# A nanobody interface with a polyketide cyclase/dehydrase

A loop proline, set just after a glycine, marks the binding site on this polyketide cyclase/dehydrase from Alphaproteobacteria. The site also includes nonpolar side chains, accessible backbone and a charged helix.

Target sequence: MSEQRGADYAVIEIRGDVDRPVGEVWPIVGGFFDLDKWLGVPCVAQSGDGGIGSIRLVGDAIIEPMIGATQYSYTYAQTEGPMAPFFYHGTVACEGRGEARATIVYTLVYDQSSMDAQKRASERTRIEARFGGAIEAMKRAVLA

Starting nanobody: EVQLVESGGGLVQAGGSLRLSCVASGIGPNLDYAAWYRQPPGNERDWVATITPSKTKYADSVKGRFTVSRDNAKNTLYLQMNSLEPEDTATYYCWDYRDYIWGQGTLVTVSS

Structure prediction before any mutation:
């Protein structure tokens, strides 16, 4: 069976600045199993402790393994769910802006080669709204 | 923006049947991954049924009595409820896994 990688990946990056150092921000926003706090959807550990190879079950139907991490980022894929056919993956990261400030960065990537122009636009709008809301919830939690 | 509107609720006698509908509208509606939940009076929202492209799943309390289905051409999710019991009394909500949104709910009251 041949595997085809799409030549036309969408990359959507959503950023939120906070007046707190990375070391204070990441413990609050970097929990792999904490998705309910940001997106208002049930999220439980299916396996693992929240590190690489952990699997989260989202909304009783969506399966997302963690596939990579750095000190201040993690990346997950979706193996079951509405975006799985599009090779979807997301990254939550925190970047320092000097010693006193940080930026929370949420990056969504998916293969849009099978989508027409209207579908591409509607998916971008949906993702920006949904994960823009997640960034705002993260900022509120940091500044609380 | 996607909106979900449930309908088909009402008063029904025990043993009866009712079919709920949930219409998705707006920009890019998609119900490939969708669910029904219900909230009994004074209680928390409980999962009822889920539909995906490949399968359906049901809570044990409704298996064999309820059937979830979908008409993609109409962007509509259905819940066929048979052999209704008073314990099925609840507000029924449609859930869209892709957009992470709820409908407004439709009330089902089952009298003995």
């Amino acid at each position: 069976m041949s595997e085809q990688r799409g030549a036309d990946y969408a990359v959507i990056e959503i950023r939120g600045d906070v007046d707190r150092p990375v070391g204070e921000v990441w413990p609050i926003v970097g929990g792999f199993f904490d998705l309910d706090k940001w997106l208002g959807v049930p999220c439980v550990a299916q396996s693992g402790d929240g590190g690489i190879g952990s699997i989260r079950l989202v909304g009783d139907a969506i399966i997302e393994p963690m596939i990579g991490a750095t000190q201040y980022s993690y990346t997950y894929a979706q193996t079951e769910g509405p975006m799985a056919p599009f090779f979807y993956h997301g990254t939550v990261a925190c970047e320092g802006r000097g010693e006193a400030r940080a930026t929370i960065v949420y990056t969504l990537v998916y293969d849009q080669s099978s989508m027409d122009a209207q579908k591409r636009a509607s998916e971008r709008t949906r993702i920006e709204a949904r994960f823009g809301g997640a960034i705002e919830a993260m900022k509120r939690a940091v500044l609380a | 923006e996607v909106q979900l509107v449930e309908s088909g609720g009402g008063l029904v006698q025990a043993g009866g049947s009712l079919r709920l509908s949930c219409v998705a509208s707006g920009i890019g509606p998609n119900l490939d991954y969708a669910a029904w939940y219900r909230q009994p009076p004074g209680n928390e929202r409980d999962w009822v049924a889920t539909i995906t492209p490949s399968k359906t799943k049901y809570a044990d309390s409704v298996k064999g009595r309820f059937t979830v289905s979908r008409d993609n051409a109409k962007n509509t999710l259905y819940l066929q409820m048979n052999s209704l019991e008073p314990e099925d009394t609840a507000t029924y909500y449609c859930w869209d896994y892709r957009d992470y949104i709820w409908g407004q709910g439709t009330l089902v009251t089952v009298s003995s």

All structures and outcomes here are computed, and none is confirmed by experiment. Numbering is sequential along each chain, with no antibody scheme applied.

Initially, the binder's Tyr33 in CDR1 rests on target Gly81 and Pro82, while its Tyr37 and Lys57 hydrogen-bond to target Asp60. CDR3 supplies the other contacts. Each round mutates the incumbent, the best design so far, and mutations persist only if the variant replaces it.

## The proline loop and the CDR3 contacts

In round 1, with lysine in place of Tyr33 and glycine in place of Arg98, the predicted interface is far less stable. The tyrosine's hydrogen bond to the target's Gly81 backbone and the arginine's salt bridge to target Glu123 are both at stake. No reliable pose emerges, and the two effects cannot be separated.

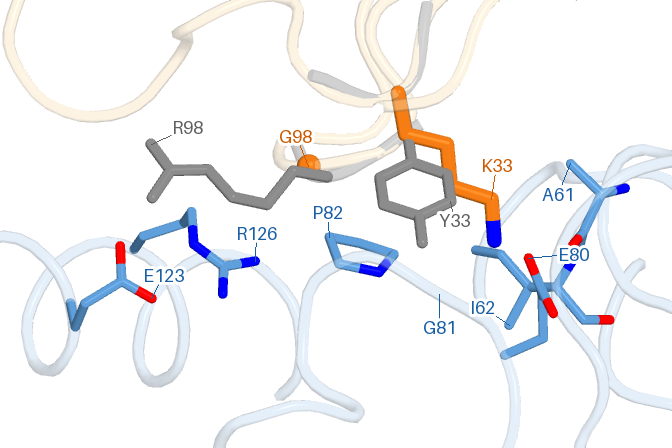
Lys33 and Gly98 (orange) are laid onto the earlier pose, with the old side chains in gray and target residues, including Pro82 and Glu123, in blue. These views use one predicted model apiece and draw its polar contacts as dashes; only those that persist from model to model count as bonds in the text.

With valine in place of Tyr33 in round 2, the binder's modelled hold is far weaker. Its placement becomes uncertain, plausibly because a short, branched side chain cannot cover target Gly81 and Pro82 as a flat ring does.

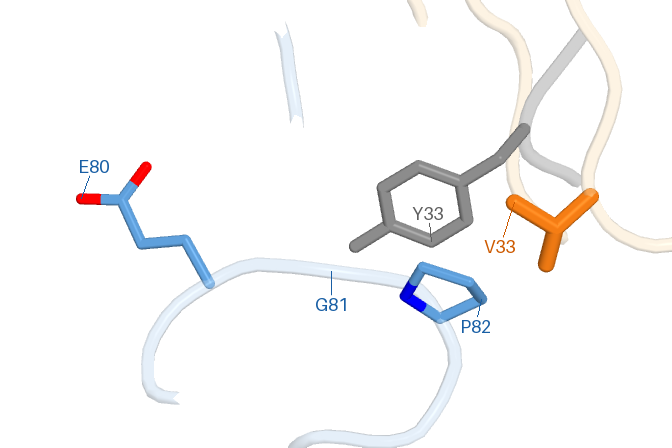
Valine replaces Tyr33 beside target Glu80, Gly81 and Pro82.

Given leucine in place of Tyr33 and aspartate in place of Tyr97, the round 3 variant is expected to bind far less well than the incumbent. Tyr97 ordinarily lies against target Gly59 and Ala61 and hydrogen-bonds to the Gly59 backbone. A carboxylate may suit that surface poorly, but there is no dependable pose, and either mutation could be responsible.

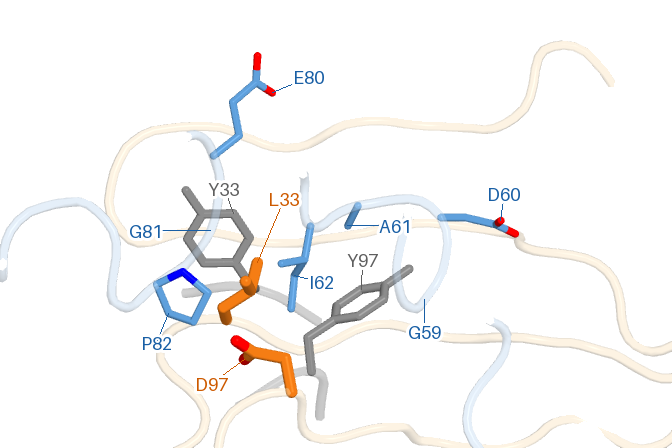
Leu33 and Asp97 appear with target Gly59, Ala61, Gly81 and Pro82.

Round 4, with tryptophan in place of both Tyr33 and Tyr97, yields what looks in prediction like neither a better nor a worse binder. Trp33 extends its packing to target Ala61 and Glu80, and Trp97 meets target Val41, Gly59 and Ile62. Both tyrosine hydrogen bonds disappear, perhaps offsetting the broader packing.

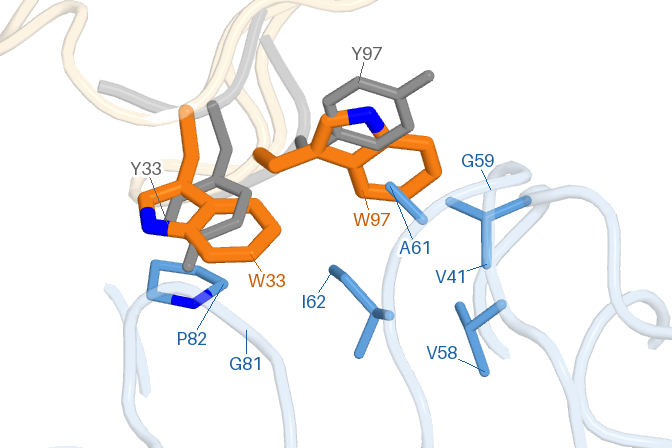
Trp33 and Trp97 appear with target Val41, Gly59, Ile62 and Pro82.

With lysine in place of Tyr97 in round 5, the computed interface is far less stable. No trustworthy pose remains, which suggests that a flexible, charged side chain is ill suited to the patch around target Gly59 and Ala61.

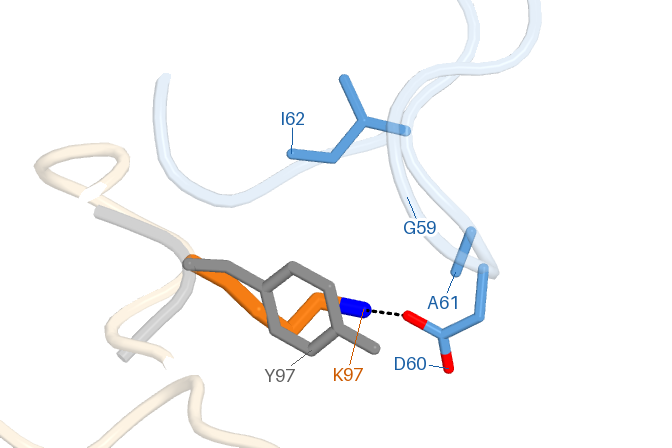
Lysine replaces Tyr97 near target Gly59, Asp60, Ala61 and Ile62.

Round 6 puts leucine in place of Tyr33 and serine in place of Asp99, and the predicted hold is far weaker. The mutations remove both the ring over target Pro82 and the charge that pairs with target Arg126. The complex cannot be placed with confidence, and each loss may contribute.

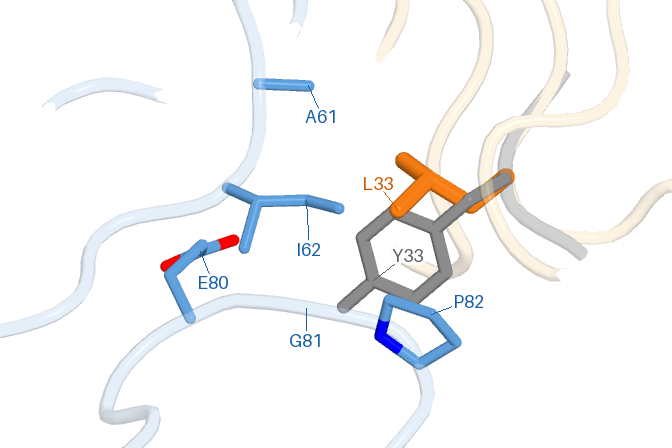
Leu33 is laid onto the earlier pose near target Glu80, Gly81 and Pro82.

Given asparagine in place of Tyr33 and phenylalanine in place of Tyr100, the round 7 variant is expected to fall short of the incumbent in binding. Phenylalanine could in principle preserve Tyr100's packing against target Leu39, Val41 and Arg130, whereas asparagine offers the proline no ring. The pose is too uncertain to confirm either idea.

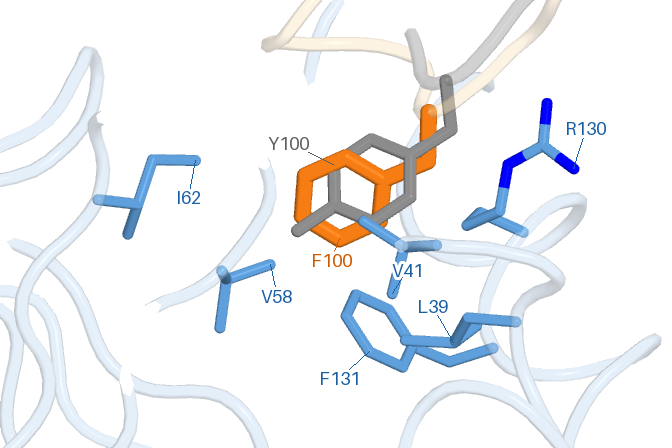
Phenylalanine replaces Tyr100 near target Leu39, Val41 and Arg130.

## The charged helix and the interface rim

With glutamate in place of Gly28, the round 8 variant looks like a better binder in the model and becomes the incumbent. The glycine has no lasting contact, but Glu28 reaches the target helix, forming a salt bridge with Lys119 and a hydrogen bond with Ser122. These apparently outweigh its proximity to target Glu123 and the loss of the binder's Tyr33 hydrogen bond.

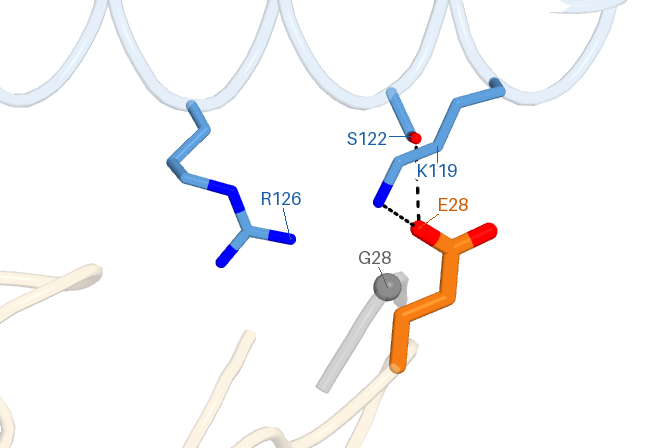
Glutamate replaces Gly28 beside target Lys119, Ser122 and Arg126.

In round 9, threonine in place of Lys55 leaves the predicted interface about as stable as before. This CDR2 lysine only grazes target Glu80, so little seems lost when threonine makes no steady contact. Binder Tyr33 gains a hydrogen bond to Glu80, while binder Lys57 loses its bond to target Asp60.

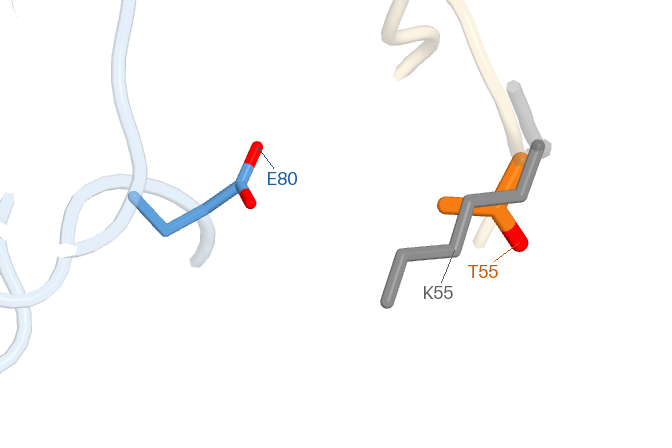
Threonine replaces Lys55 near target Glu80.

With arginine in place of Tyr97 and phenylalanine in place of Arg98 in round 10, the modelled hold is far weaker. No credible pose results. Charge at binder position 97 is a plausible cause, as in round 5, although removing the salt bridge to target Glu123 may contribute.

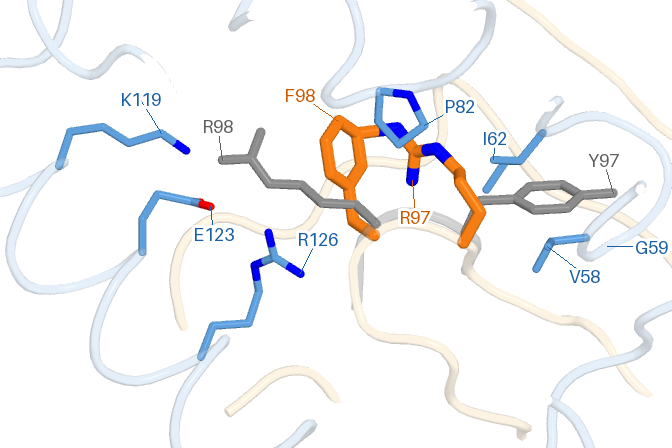
Arg97 and Phe98 appear with target Gly59, Ile62, Pro82 and Glu123.

Given tyrosine in place of Arg98, the round 11 variant is expected to roughly equal the incumbent in binding. Tyr98 lies against target Pro82 and Arg126 and hydrogen-bonds to target Lys119 and Glu123. The salt bridges from binder positions 98 and 99 both vanish, so they seem replaceable by other contacts.

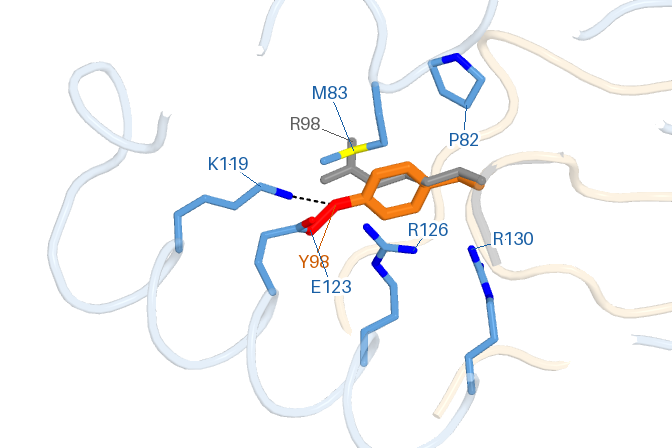
Tyrosine replaces Arg98 among target Pro82, Lys119, Glu123 and Arg126.

## The CDR loops across the site

Round 12 puts valine in place of Ile27 and asparagine in place of Tyr97, and predicted binding looks neither better nor worse. Position 27 has no stable contact in either form. Asn97 hydrogen-bonds to the target backbone at Val58 and Gly59 and still touches Ile62, suggesting that a neutral polar group can stand in for the ring.

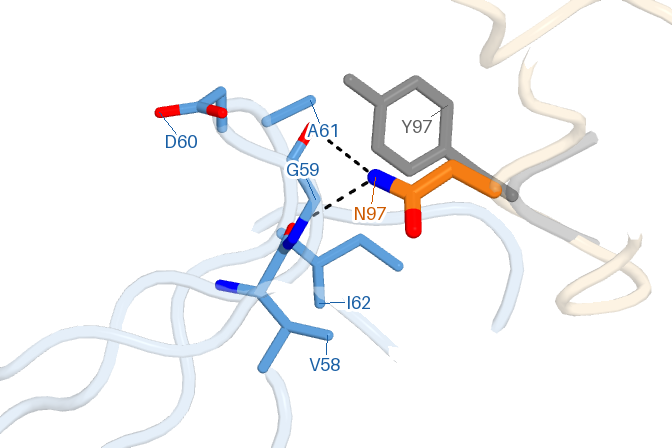
Asparagine replaces Tyr97 beside target Val58, Gly59 and Ile62.

With tyrosine in place of Glu28 and histidine in place of Tyr33 in round 13, the computed interface is less stable. Tyr28 leans on target Gln118 and Ser122 but gives up the glutamate's salt bridge and hydrogen bond. His33 still covers target Gly81 and Pro82. The lost polar contacts offer an explanation, though the smaller ring may also matter.

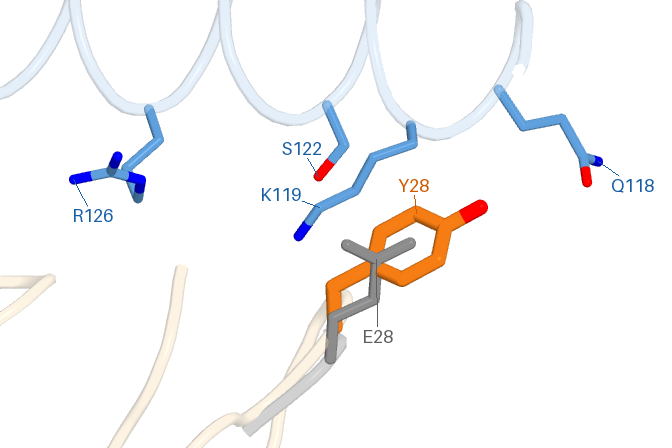
Tyrosine replaces Glu28 near target Gln118, Lys119 and Ser122.

In round 14, with tryptophan in place of Tyr33 and glutamate in place of Arg98, the predicted hold is far stronger, and both mutations are kept. Trp33 adds packing against target Ala61 and Glu80, and binder Lys55 forms a salt bridge with Glu80. Glu98 retains contact with target Pro82 and may relieve repulsion from target Lys119 and Arg126, although the former partner Glu123 is now a like-charged neighbour. Neither mutation is tested alone, so the gain belongs to the pair.

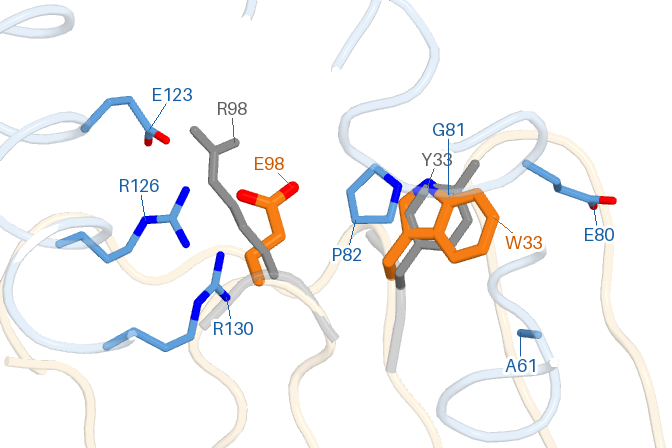
Trp33 and Glu98 appear with target Glu80, Pro82, Glu123 and Arg126.

Given arginine in place of Lys57 and phenylalanine in place of Tyr97, the round 15 variant is expected to bind less well than the incumbent. Arg57 adds a salt bridge to target Asp60. Phe97 keeps the ring's packing but lacks the hydroxyl for bonding to target Gly59, and binder Trp33 loses contact with target Glu80. These losses may outweigh the new bridge.

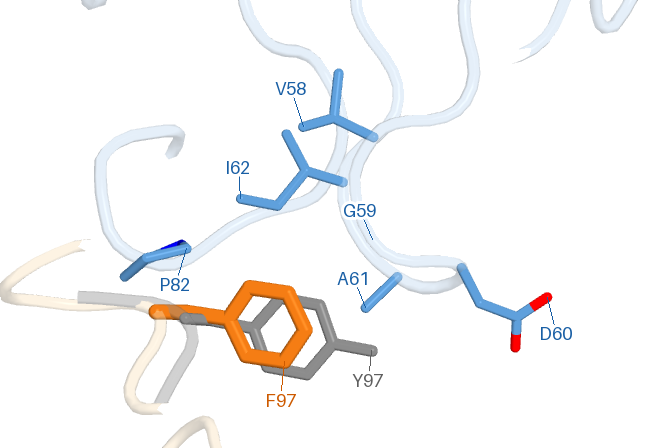
Phenylalanine replaces Tyr97 beside target Gly59, Ala61 and Ile62.

With serine in place of Asn30 and isoleucine in place of Thr56, the round 16 variant looks like a better binder in prediction and becomes the incumbent. Neither position touches the target consistently, before or after. Binder Trp33 loses contact with target Ala61, and binder Lys57 its hydrogen bond to target Asp60, so the contacts do not explain the gain.

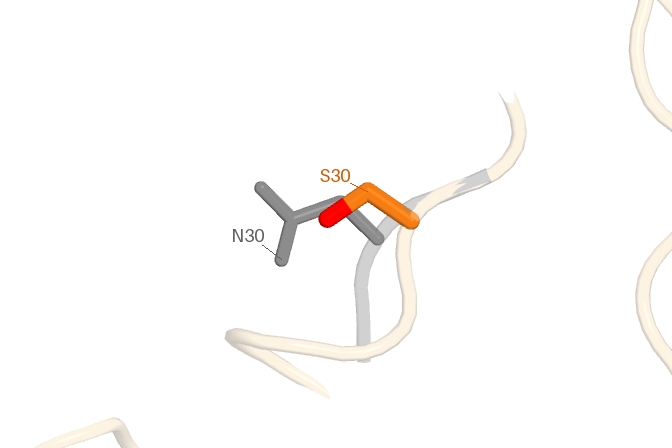
Serine replaces Asn30, with no target residue close enough to draw.

## What the target asks of a binder

The round 16 design is the best overall and is predicted to bind far better than the start. It carries Glu28, Ser30, Trp33, Ile56 and Glu98.

Final sequence: EVQLVESGGGLVQAGGSLRLSCVASGIEPSLDWAAWYRQPPGNERDWVATITPSKIKYADSVKGRFTVSRDNAKNTLYLQMNSLEPEDTATYYCWDYEDYIWGQGTLVTVSS

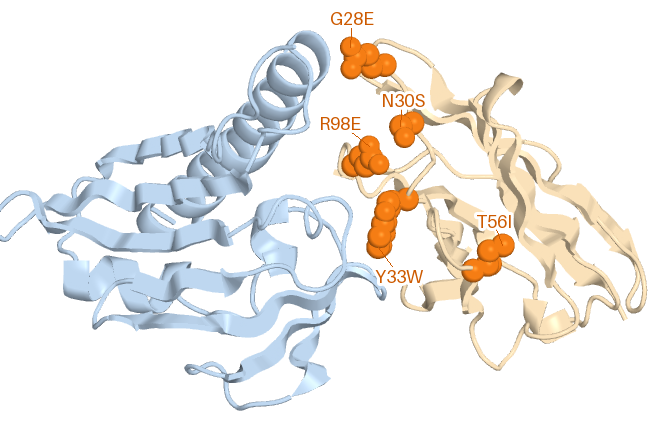
The final complex shows the target in pale blue and the binder in pale orange, with mutated side chains as orange spheres.

The predictions favor a large aromatic ring at binder position 33, over target Gly81 and Pro82, and a neutral hydrogen-bonding side chain at 97, such as tyrosine or asparagine, against the target's Gly59 backbone. Toward the helix they favor acidic binder residues: Glu28, which ends up hydrogen-bonded to target Gln118 and Ser122, Asp99 opposite target Arg126, and Glu98 when accompanied by Trp33. The binder's aromatic Tyr37, Trp95, Tyr100 and Trp102 cover the target from Leu39 to Pro42, though none is tested alone.

The predictions argue against non-aromatic residues at position 33 and charged ones at 97, since every variant carrying either fares worse and lacks a reliable pose.